The surface covered by this antibody Fv lay on a bacterial target, an antitoxin Xre/MbcA/ParS-like toxin-binding domain-containing protein. It consisted of a helix and adjoining loops rich in lysine and glutamate, beside a second helical stretch that offered alanines and a tryptophan.

Target sequence: MVSTAKKIDLFANIPQSDFLGFSKNGEIRSKKVIEFLELNKNDVSVATGVPVSSIRYDKDRISKELKERIQEIANICQLVAQFFKGDAHKTAQWFWLPNPACGEISPRDLIRFGRYKKLLKMVHRSLQGELP

Starting design: VH: QVQLVQSGAEVKKPGSSVKVSCKASGGTSAIPKISWVRQAPGQGLEWMGGINSTYGITNYAQKFQGRVTITADESTSTAYMELSSLRSEDTAVYYCARVPNYDDDDDDDFNNALHIWGQGTTVTVSS VL: QSALTQPASVSASPGQSITISCTGTSSDIGGNDEISWYQQHPGKAPKLLIFDVSKRASGVSHRFSGSKSGNTASLTISGLQAEDEADYYCASSDSPTFQVFGTGTKVTVL

The two are predicted to dock like this:
Amino acid sequence: MVSTAKKIDLFANIPQSDFLGFSKNGEIRSKKVIEFLELNKNDVSVATGVPVSSIRYDKDRISKELKERIQEIANICQLVAQFFKGDAHKTAQWFWLPNPACGEISPRDLIRFGRYKKLLKMVHRSLQGELP
Amino acid sequence: QVQLVQSGAEVKKPGSSVKVSCKASGGTSAIPKISWVRQAPGQGLEWMGGINSTYGITNYAQKFQGRVTITADESTSTAYMELSSLRSEDTAVYYCARVPNYDDDDDDDFNNALHIWGQGTTVTVSS
Amino acid sequence: QSALTQPASVSASPGQSITISCTGTSSDIGGNDEISWYQQHPGKAPKLLIFDVSKRASGVSHRFSGSKSGNTASLTISGLQAEDEADYYCASSDSPTFQVFGTGTKVTVL
Repeated sequence: MVSTAKKIDLFANIPQSDFLGFSKNGEIRSKKVIEFLELNKNDVSVATGVPVSSIRYDKDRISKELKERIQEIANICQLVAQFFKGDAHKTAQWFWLPNPACGEISPRDLIRFGRYKKLLKMVHRSLQGELP
Repeated sequence: QVQLVQSGAEVKKPGSSVKVSCKASGGTSAIPKISWVRQAPGQGLEWMGGINSTYGITNYAQKFQGRVTITADESTSTAYMELSSLRSEDTAVYYCARVPNYDDDDDDDFNNALHIWGQGTTVTVSS
Repeated sequence: QSALTQPASVSASPGQSITISCTGTSSDIGGNDEISWYQQHPGKAPKLLIFDVSKRASGVSHRFSGSKSGNTASLTISGLQAEDEADYYCASSDSPTFQVFGTGTKVTVL
């Protein structure tokens, strides 16, 4: 709690949860994130900046750069899952549906096109009731 | 060894519906990612739609939108494809095919290829 | 979405090499490495030969190879044998729940 707890307000007291099952033994399951968003290798390469030929997902071969970018994408997915109270189907559906805030493409397409940091800002604003 | 076994041949009249089943057996038998592909006599392969039942995502080819429904029942490891308002040009062999599940702890790369195919189900639409 | 374009037929004598082309858009082929090839003998279900442009599926002969240049993927069959007489399909995929097949190529062994 206390190590990053400065951002965890006791009055905003919703337990952090791995709603989508992206972690095991404290480690990200990178393949689960990719599977949830149904990203092919080219999508992952564009989203993360990691060359297609260097993409490996298993914990023994995944590059630090790839793992960190996938963790950032996973955080977005979990924020949306938290909004839907852990409903994985509603969360997945939200990523697939065209969204006016994304310029009439899906949030998944924003990720596929390398714009997940923009998506994170949008998700934060939406969870606070702000419109982009 | 995962195998996909489809329901038997069907003869249907125009305007009716057909529902083809595709059951996974052997191995882990999970069927979260199934595509349906048809082939009319003397013609090529035509993708109809696919399902990821883990997350409730379905995609349909535009040609079949509104006529095709793809579902899955994880408790029986069975996927279904229902095609309504049948016409004579719907006479074809209907295949289910699977994108494999990968172990999340010990995986090489994902791929979207259809590694395992059912034996096919012949549907004949005639008056 | 339009099918990927393949030649209708290709033929060669035993021992020769053939190449089957598969042409699409930059989104189908050029910028997408989820390209696969399937072999289908008469009366049989398709069988995966090649995935991810150039990777052979388990048990597939090294005589089959895949490549891609620009918006065209290619399947090469070297050392053509009688059992290679079949229909061949390419496919492109944006996700596990979406496929675009090629028009198919009949290979005849003379």

All structures and changes in binding described here came from computation, and none was checked by experiment. Binder residues carry the label HC (heavy chain) or LC (light chain), and numbering runs sequentially along each chain, without an antibody scheme. Each trial was made on the best design so far, called the baseline, and compared with it.

Trial 1 combined HC Lys33→Arg with LC Asp94→Ile and was expected to enhance affinity. HC Arg33 still lay against target Glu35, though without the lysine's salt bridge. LC Asp94 had only grazed a patch that included target Glu38 and Asp43, whereas the isoleucine made a backbone hydrogen bond with target Asn40. Removing a negative charge near those acids may have helped, but neither swap was tested alone. Both entered the baseline.

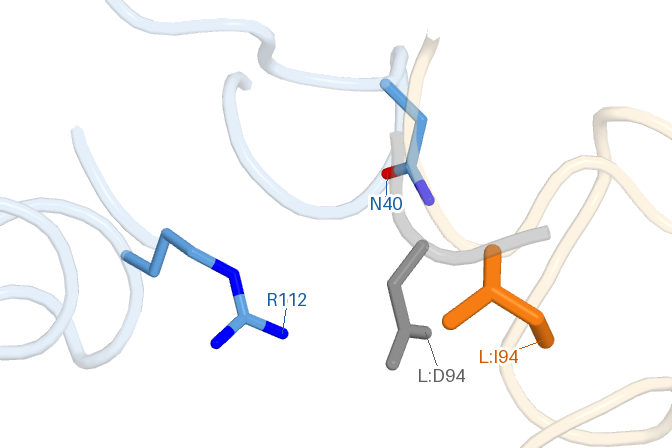
LC Asp94→Ile near target Asn40 and Arg112, with the old side chain in gray, the new one in orange and target residues in blue. Dashes in these pictures mark polar contacts in a single prediction; only those that persist from model to model count as bonds in the text.

In trial 2, HC Asn52→Val, computed binding went down. This CDR-H2 asparagine had been in light contact with target Glu35 and Glu38. Valine packed against the latter, but it cannot donate a side-chain hydrogen bond and may have been a poor neighbor for carboxylates. Nearby, HC Tyr55 also lost its hydrogen bond to the backbone of target Leu20. The asparagine stayed.

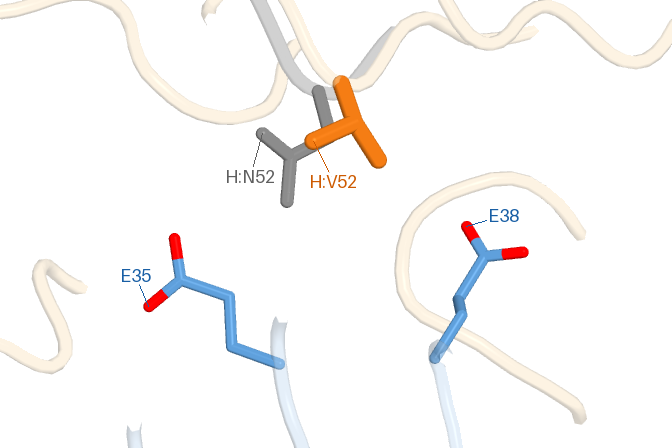
HC Asn52→Val beside target Glu35 and Glu38.

Trial 3 paired HC Thr54→Gln with LC Thr97→Gly and gave a predicted loss. The glutamine gained a backbone hydrogen bond with target His89, but in CDR-L3 the glycine gave up the threonine's packing against target Glu38. Removing that side chain, and perhaps loosening the loop, could have outweighed the new bond. Neither swap was kept.

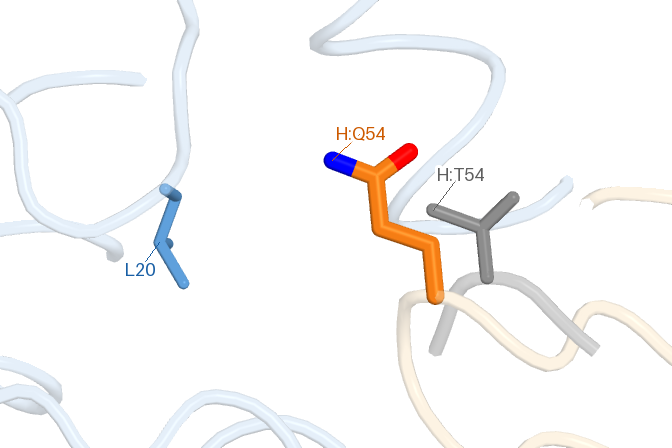
HC Thr54→Gln with target Leu20.

Trial 4, LC Asp33→Glu, left computed binding about the same. The longer CDR-L1 residue retained a backbone hydrogen bond with target Asn42 and contact with target Val52, and added packing against that asparagine. With the charge and partners unchanged, the extra reach apparently mattered little, and the baseline stood.

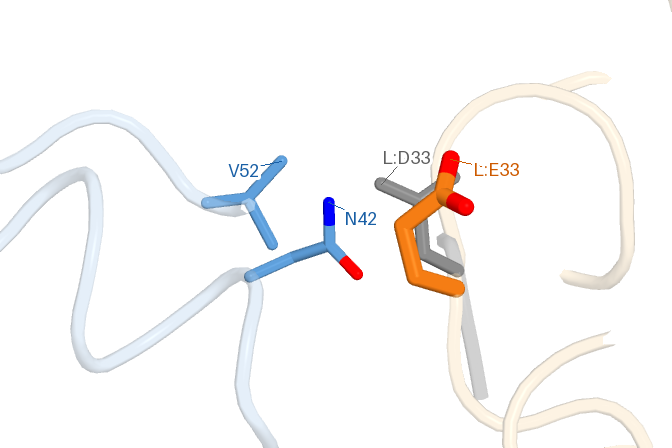
LC Asp33→Glu next to target Asn42 and Val52.

Trial 5 introduced HC Asn52→Tyr and LC Asn32→His, which were predicted to destabilize the complex greatly. Locally, both made closer contact: the tyrosine hydrogen-bonded to target Glu35, and the histidine rested on target Asn40. However, the binder shifted, losing the backbone hydrogen bonds of LC Gly31 and LC Asp33 with target Asn42, and the salt bridge from HC Asp105 to target Lys59. The larger rings may have found room only at the expense of contacts elsewhere. Both were dropped.

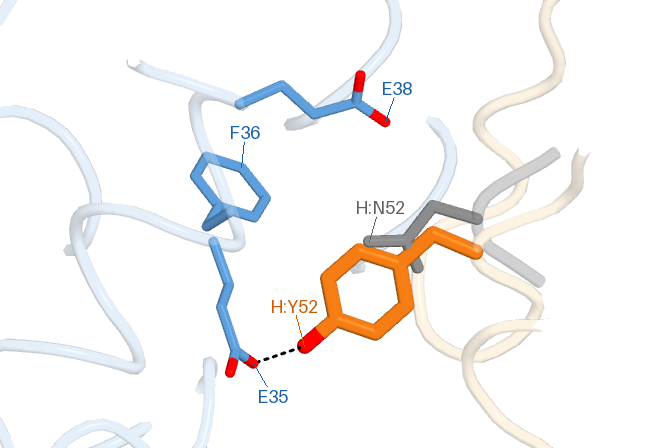
HC Asn52→Tyr among target Glu35, Phe36 and Glu38.

Trial 6 made the swaps HC Asp103→Tyr, HC Asp105→Leu, LC Gly31→Asn and LC Asn32→Val, a set expected to hurt. Both CDR-H3 aspartates had formed salt bridges with target Lys24, and HC Asp105 also with target Lys59. Their uncharged replacements only skimmed the surface. The binder moved, and CDR-L1 lost backbone hydrogen bonds with target Asn42. Lost charge pairing was a plausible cause, though inseparable from the LC changes. The baseline was retained.

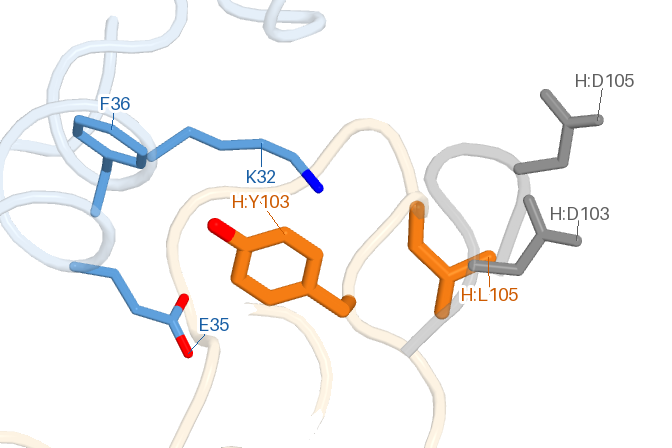
HC Asp103→Tyr and HC Asp105→Leu near target Lys32, Glu35 and Phe36, with the old binder laid onto the new pose.

For trial 7, HC Ser53→Asn, predicted affinity was essentially unchanged. Either residue had only marginal contact with target His89, so exchanging one small polar side chain for another probably had little to act on. The serine remained.

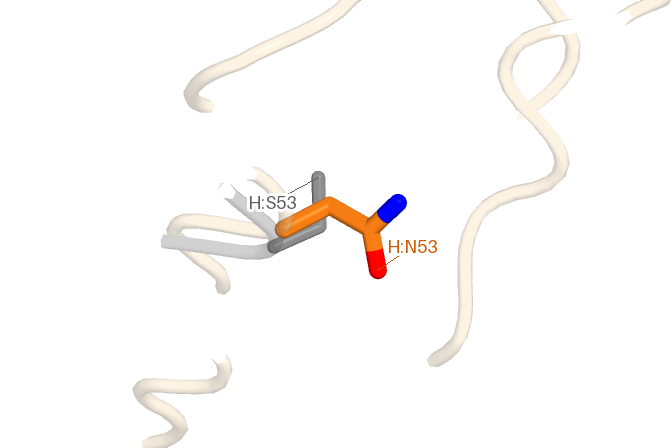
HC Ser53→Asn, with no target residue close enough to be drawn.

Trial 8, HC Asn112→Tyr, was predicted to stabilize the complex. From CDR-H3, the asparagine had scarcely reached target Leu39 and Asn40. Tyrosine packed against both and hydrogen-bonded to the leucine's backbone. A long, rigid side chain with a polar tip seemed well suited to spanning the gap to this target loop. The swap was carried forward.

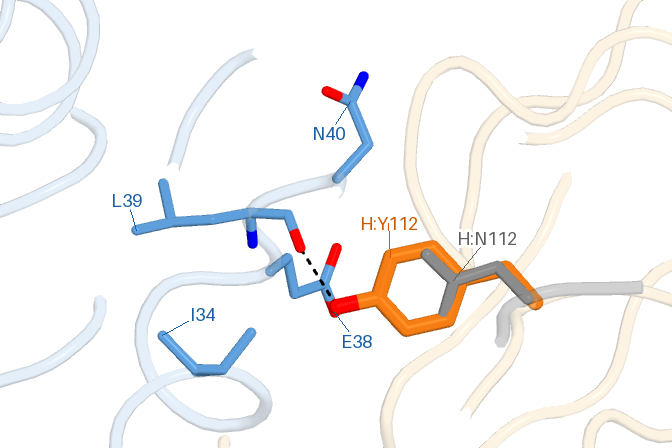
HC Asn112→Tyr with target Ile34, Glu38, Leu39 and Asn40.

With HC Thr54→Val and HC Phe110→Asp in trial 9, computed binding went down. The valine preserved a backbone hydrogen bond with target His89. The CDR-H3 phenylalanine, however, had nestled among target Lys31, Ile34, Glu35 and Tyr57. Aspartate packed only against the lysine and brought a negative charge close to the glutamate, and the binder shifted. Losing the ring looked like the larger problem, although this pair could not establish that. Both swaps were discarded.

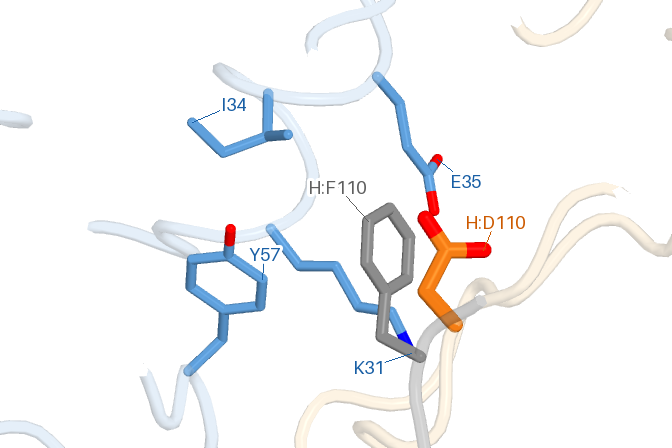
HC Phe110→Asp among target Lys31, Ile34, Glu35 and Tyr57.

Trial 10 brought together HC Asp107→Lys, LC Asn32→Tyr, LC Glu34→Leu and LC Asp52→Glu, and was expected to reduce affinity. The tyrosine settled against target Asn40 and Asn42, but the new lysine formed no salt bridge with nearby target Asp58. LC positions 34 and 52 lost their faint contact with target Lys41, and LC Asp33 lost its backbone hydrogen bond with target Asn42. The added packing may not have repaid this disturbance of the LC edge. None of the swaps was adopted.

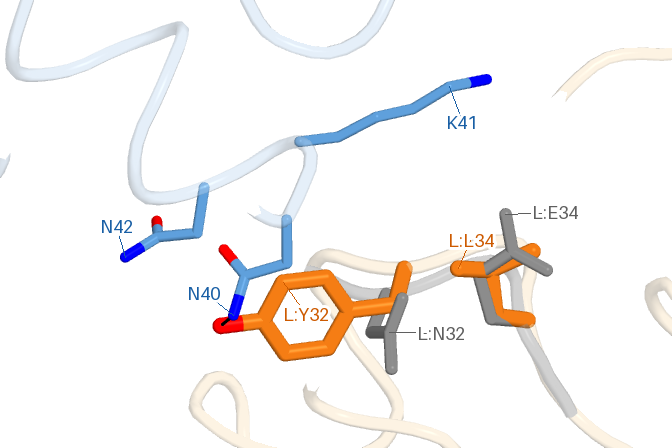
LC Asn32→Tyr and LC Glu34→Leu near target Asn40, Lys41 and Asn42, with the old binder laid onto the new pose.

Trial 11, HC Ile57→Val, was predicted to be roughly neutral. Isoleucine had touched target Ala92 and Trp96, and the shorter valine held on to the tryptophan alone. This hydrophobic contact appeared to tolerate a small trim, but the baseline kept isoleucine.

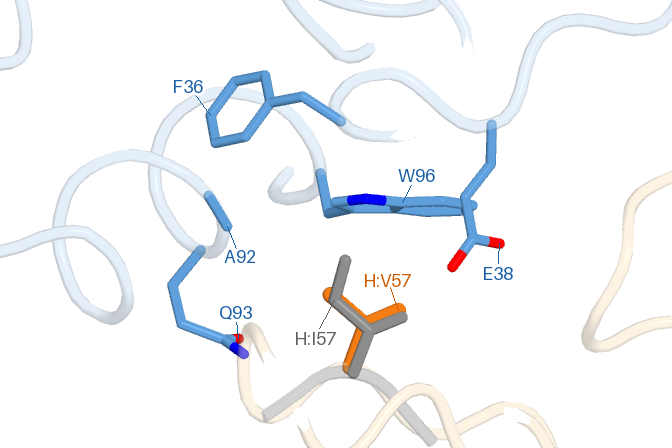
HC Ile57→Val with target Phe36, Glu38, Ala92, Gln93 and Trp96.

Trial 12 combined HC Thr54→Ser, HC Tyr55→Val, HC Asn59→Tyr and LC Pro96→Met, for a large predicted loss. The serine lacked the backbone hydrogen bond with target His89, and the valine reached target Phe36 and Ala92 but no longer Ala88. New packing by HC Tyr59 on target Trp96 and by LC Met96 on target Glu35 did not compensate. Shrinking the aromatic residue or removing the proline's rigidity could each have contributed, but these modest contact changes did not explain the size of the loss. The set was rejected.

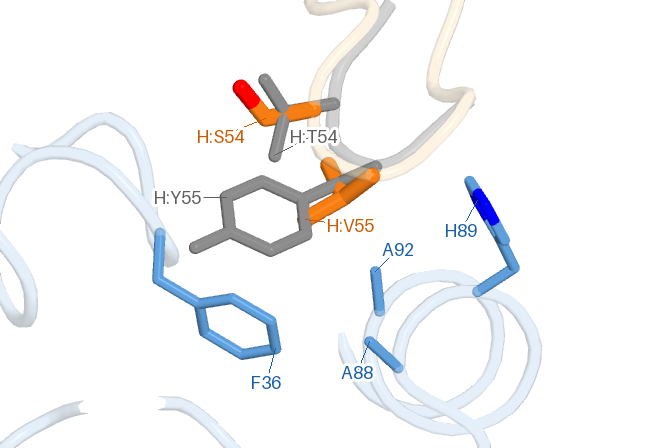
HC Tyr55→Val and HC Thr54→Ser beside target Phe36, Ala88, His89 and Ala92.

Trial 13, HC Tyr112→Asp, was expected to hurt. The packing against target Leu39 and Asn40 disappeared along with the hydrogen bond to the leucine's backbone, leaving only a glancing contact with target Lys31. Like the original asparagine, aspartate was probably too short to engage that loop. Tyrosine stayed in the baseline.

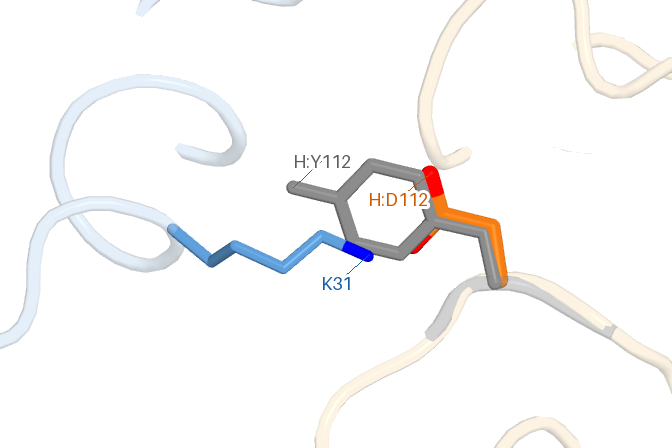
HC Tyr112→Asp near target Lys31, with the old binder laid onto the new pose.

Trial 14 tested HC Phe110→Thr, which was predicted to destabilize the complex. Threonine merely brushed target Lys31 and Lys41, giving up the ring's fit against target Lys31, Ile34, Glu35 and Tyr57. Because this lone swap added no charge, it suggested that lost bulk and nonpolar surface were costly in themselves, consistent with trial 9. The phenylalanine was retained.

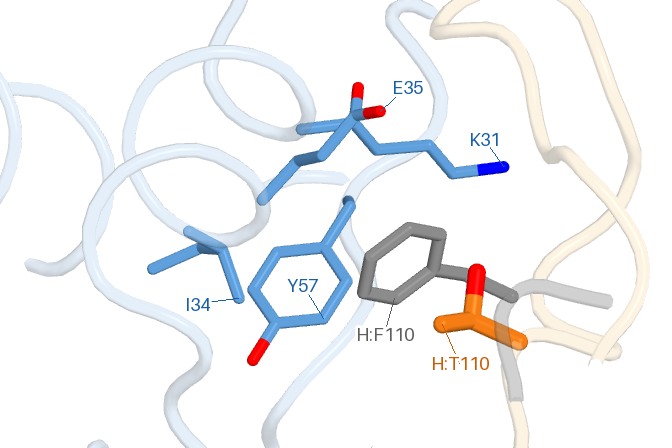
HC Phe110→Thr among target Lys31, Ile34, Glu35 and Tyr57.

Trial 15 made the swaps HC Tyr55→Trp, HC Asp104→Glu, HC Asp106→Ser and LC Gly31→Asn, and computed binding went up. The tyrosine had covered target Phe36, Ala88 and Ala92. Tryptophan, with its broader ring and NH donor, spread across target Leu20, Lys32, Phe36 and Ala88 and hydrogen-bonded to target Glu35. HC Glu104 gave up the aspartate's contact with target Lys31 but formed a salt bridge with target Arg29, while HC Ser106 preserved a backbone hydrogen bond with that lysine.

Elsewhere, target Glu35 gained a hydrogen bond from HC Asn52 and packing from HC Tyr102, and lost a salt bridge with HC Arg33 that had appeared in the baseline. CDR-L1 lost its backbone hydrogen bonds with target Asn42. The tryptophan and glutamate were plausible contributors to the predicted gain, but neither was isolated. All four swaps were kept.

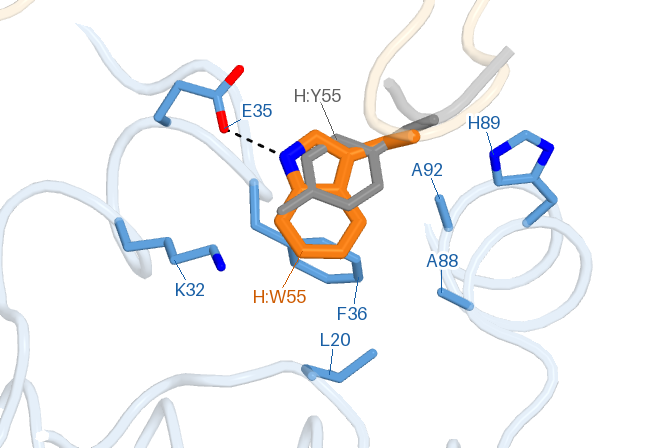
HC Tyr55→Trp with target Leu20, Lys32, Glu35, Phe36, Ala88, His89 and Ala92.

The best design overall therefore carried HC Lys33→Arg, HC Tyr55→Trp, HC Asp104→Glu, HC Asp106→Ser, HC Asn112→Tyr, LC Gly31→Asn and LC Asp94→Ile. It was predicted to bind far better than the starting design, and its interface was modelled with confidence.

Final design: VH: QVQLVQSGAEVKKPGSSVKVSCKASGGTSAIPRISWVRQAPGQGLEWMGGINSTWGITNYAQKFQGRVTITADESTSTAYMELSSLRSEDTAVYYCARVPNYDEDSDDDFNYALHIWGQGTTVTVSS VL: QSALTQPASVSASPGQSITISCTGTSSDIGNNDEISWYQQHPGKAPKLLIFDVSKRASGVSHRFSGSKSGNTASLTISGLQAEDEADYYCASSISPTFQVFGTGTKVTVL

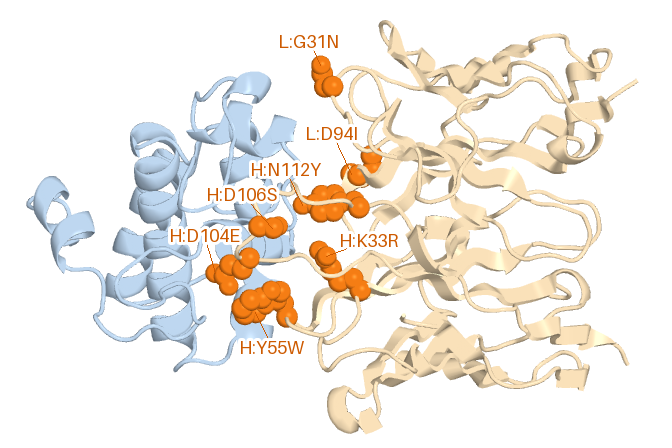
The whole final complex, with the target in pale blue, the binder in pale orange and the side chains that differ from the start as orange spheres.

Against this target, the predictions favored large aromatic side chains at specific sites. Single swaps supported phenylalanine at HC 110, against target Ile34 and Tyr57, and tyrosine at HC 112, reaching target Leu39 and Asn40. Tryptophan at HC 55, over target Leu20 and Phe36, had support only in combination. Around these rings, the favored design offered small polar partners to the target's acids: HC Asn52 for Glu35 and Glu38, and LC Ser95 and LC Thr97 for Glu38. It also kept an aliphatic residue at HC 57 against target Trp96, and an acidic CDR-H3 facing target Arg29, Lys31 and Lys41.

The predictions disfavored short polar or acidic residues at HC 110 and HC 112, and valine at HC 52. Less certainly, because the swaps came in groups, they argued against a bulky ring at HC 52, a small residue at HC 55, glycine at LC 97, replacement of LC Asn32, and hydrophobic residues in place of the acids at HC 103 and HC 105. Conservative swaps at HC 53, HC 57 and LC 33 made little computed difference.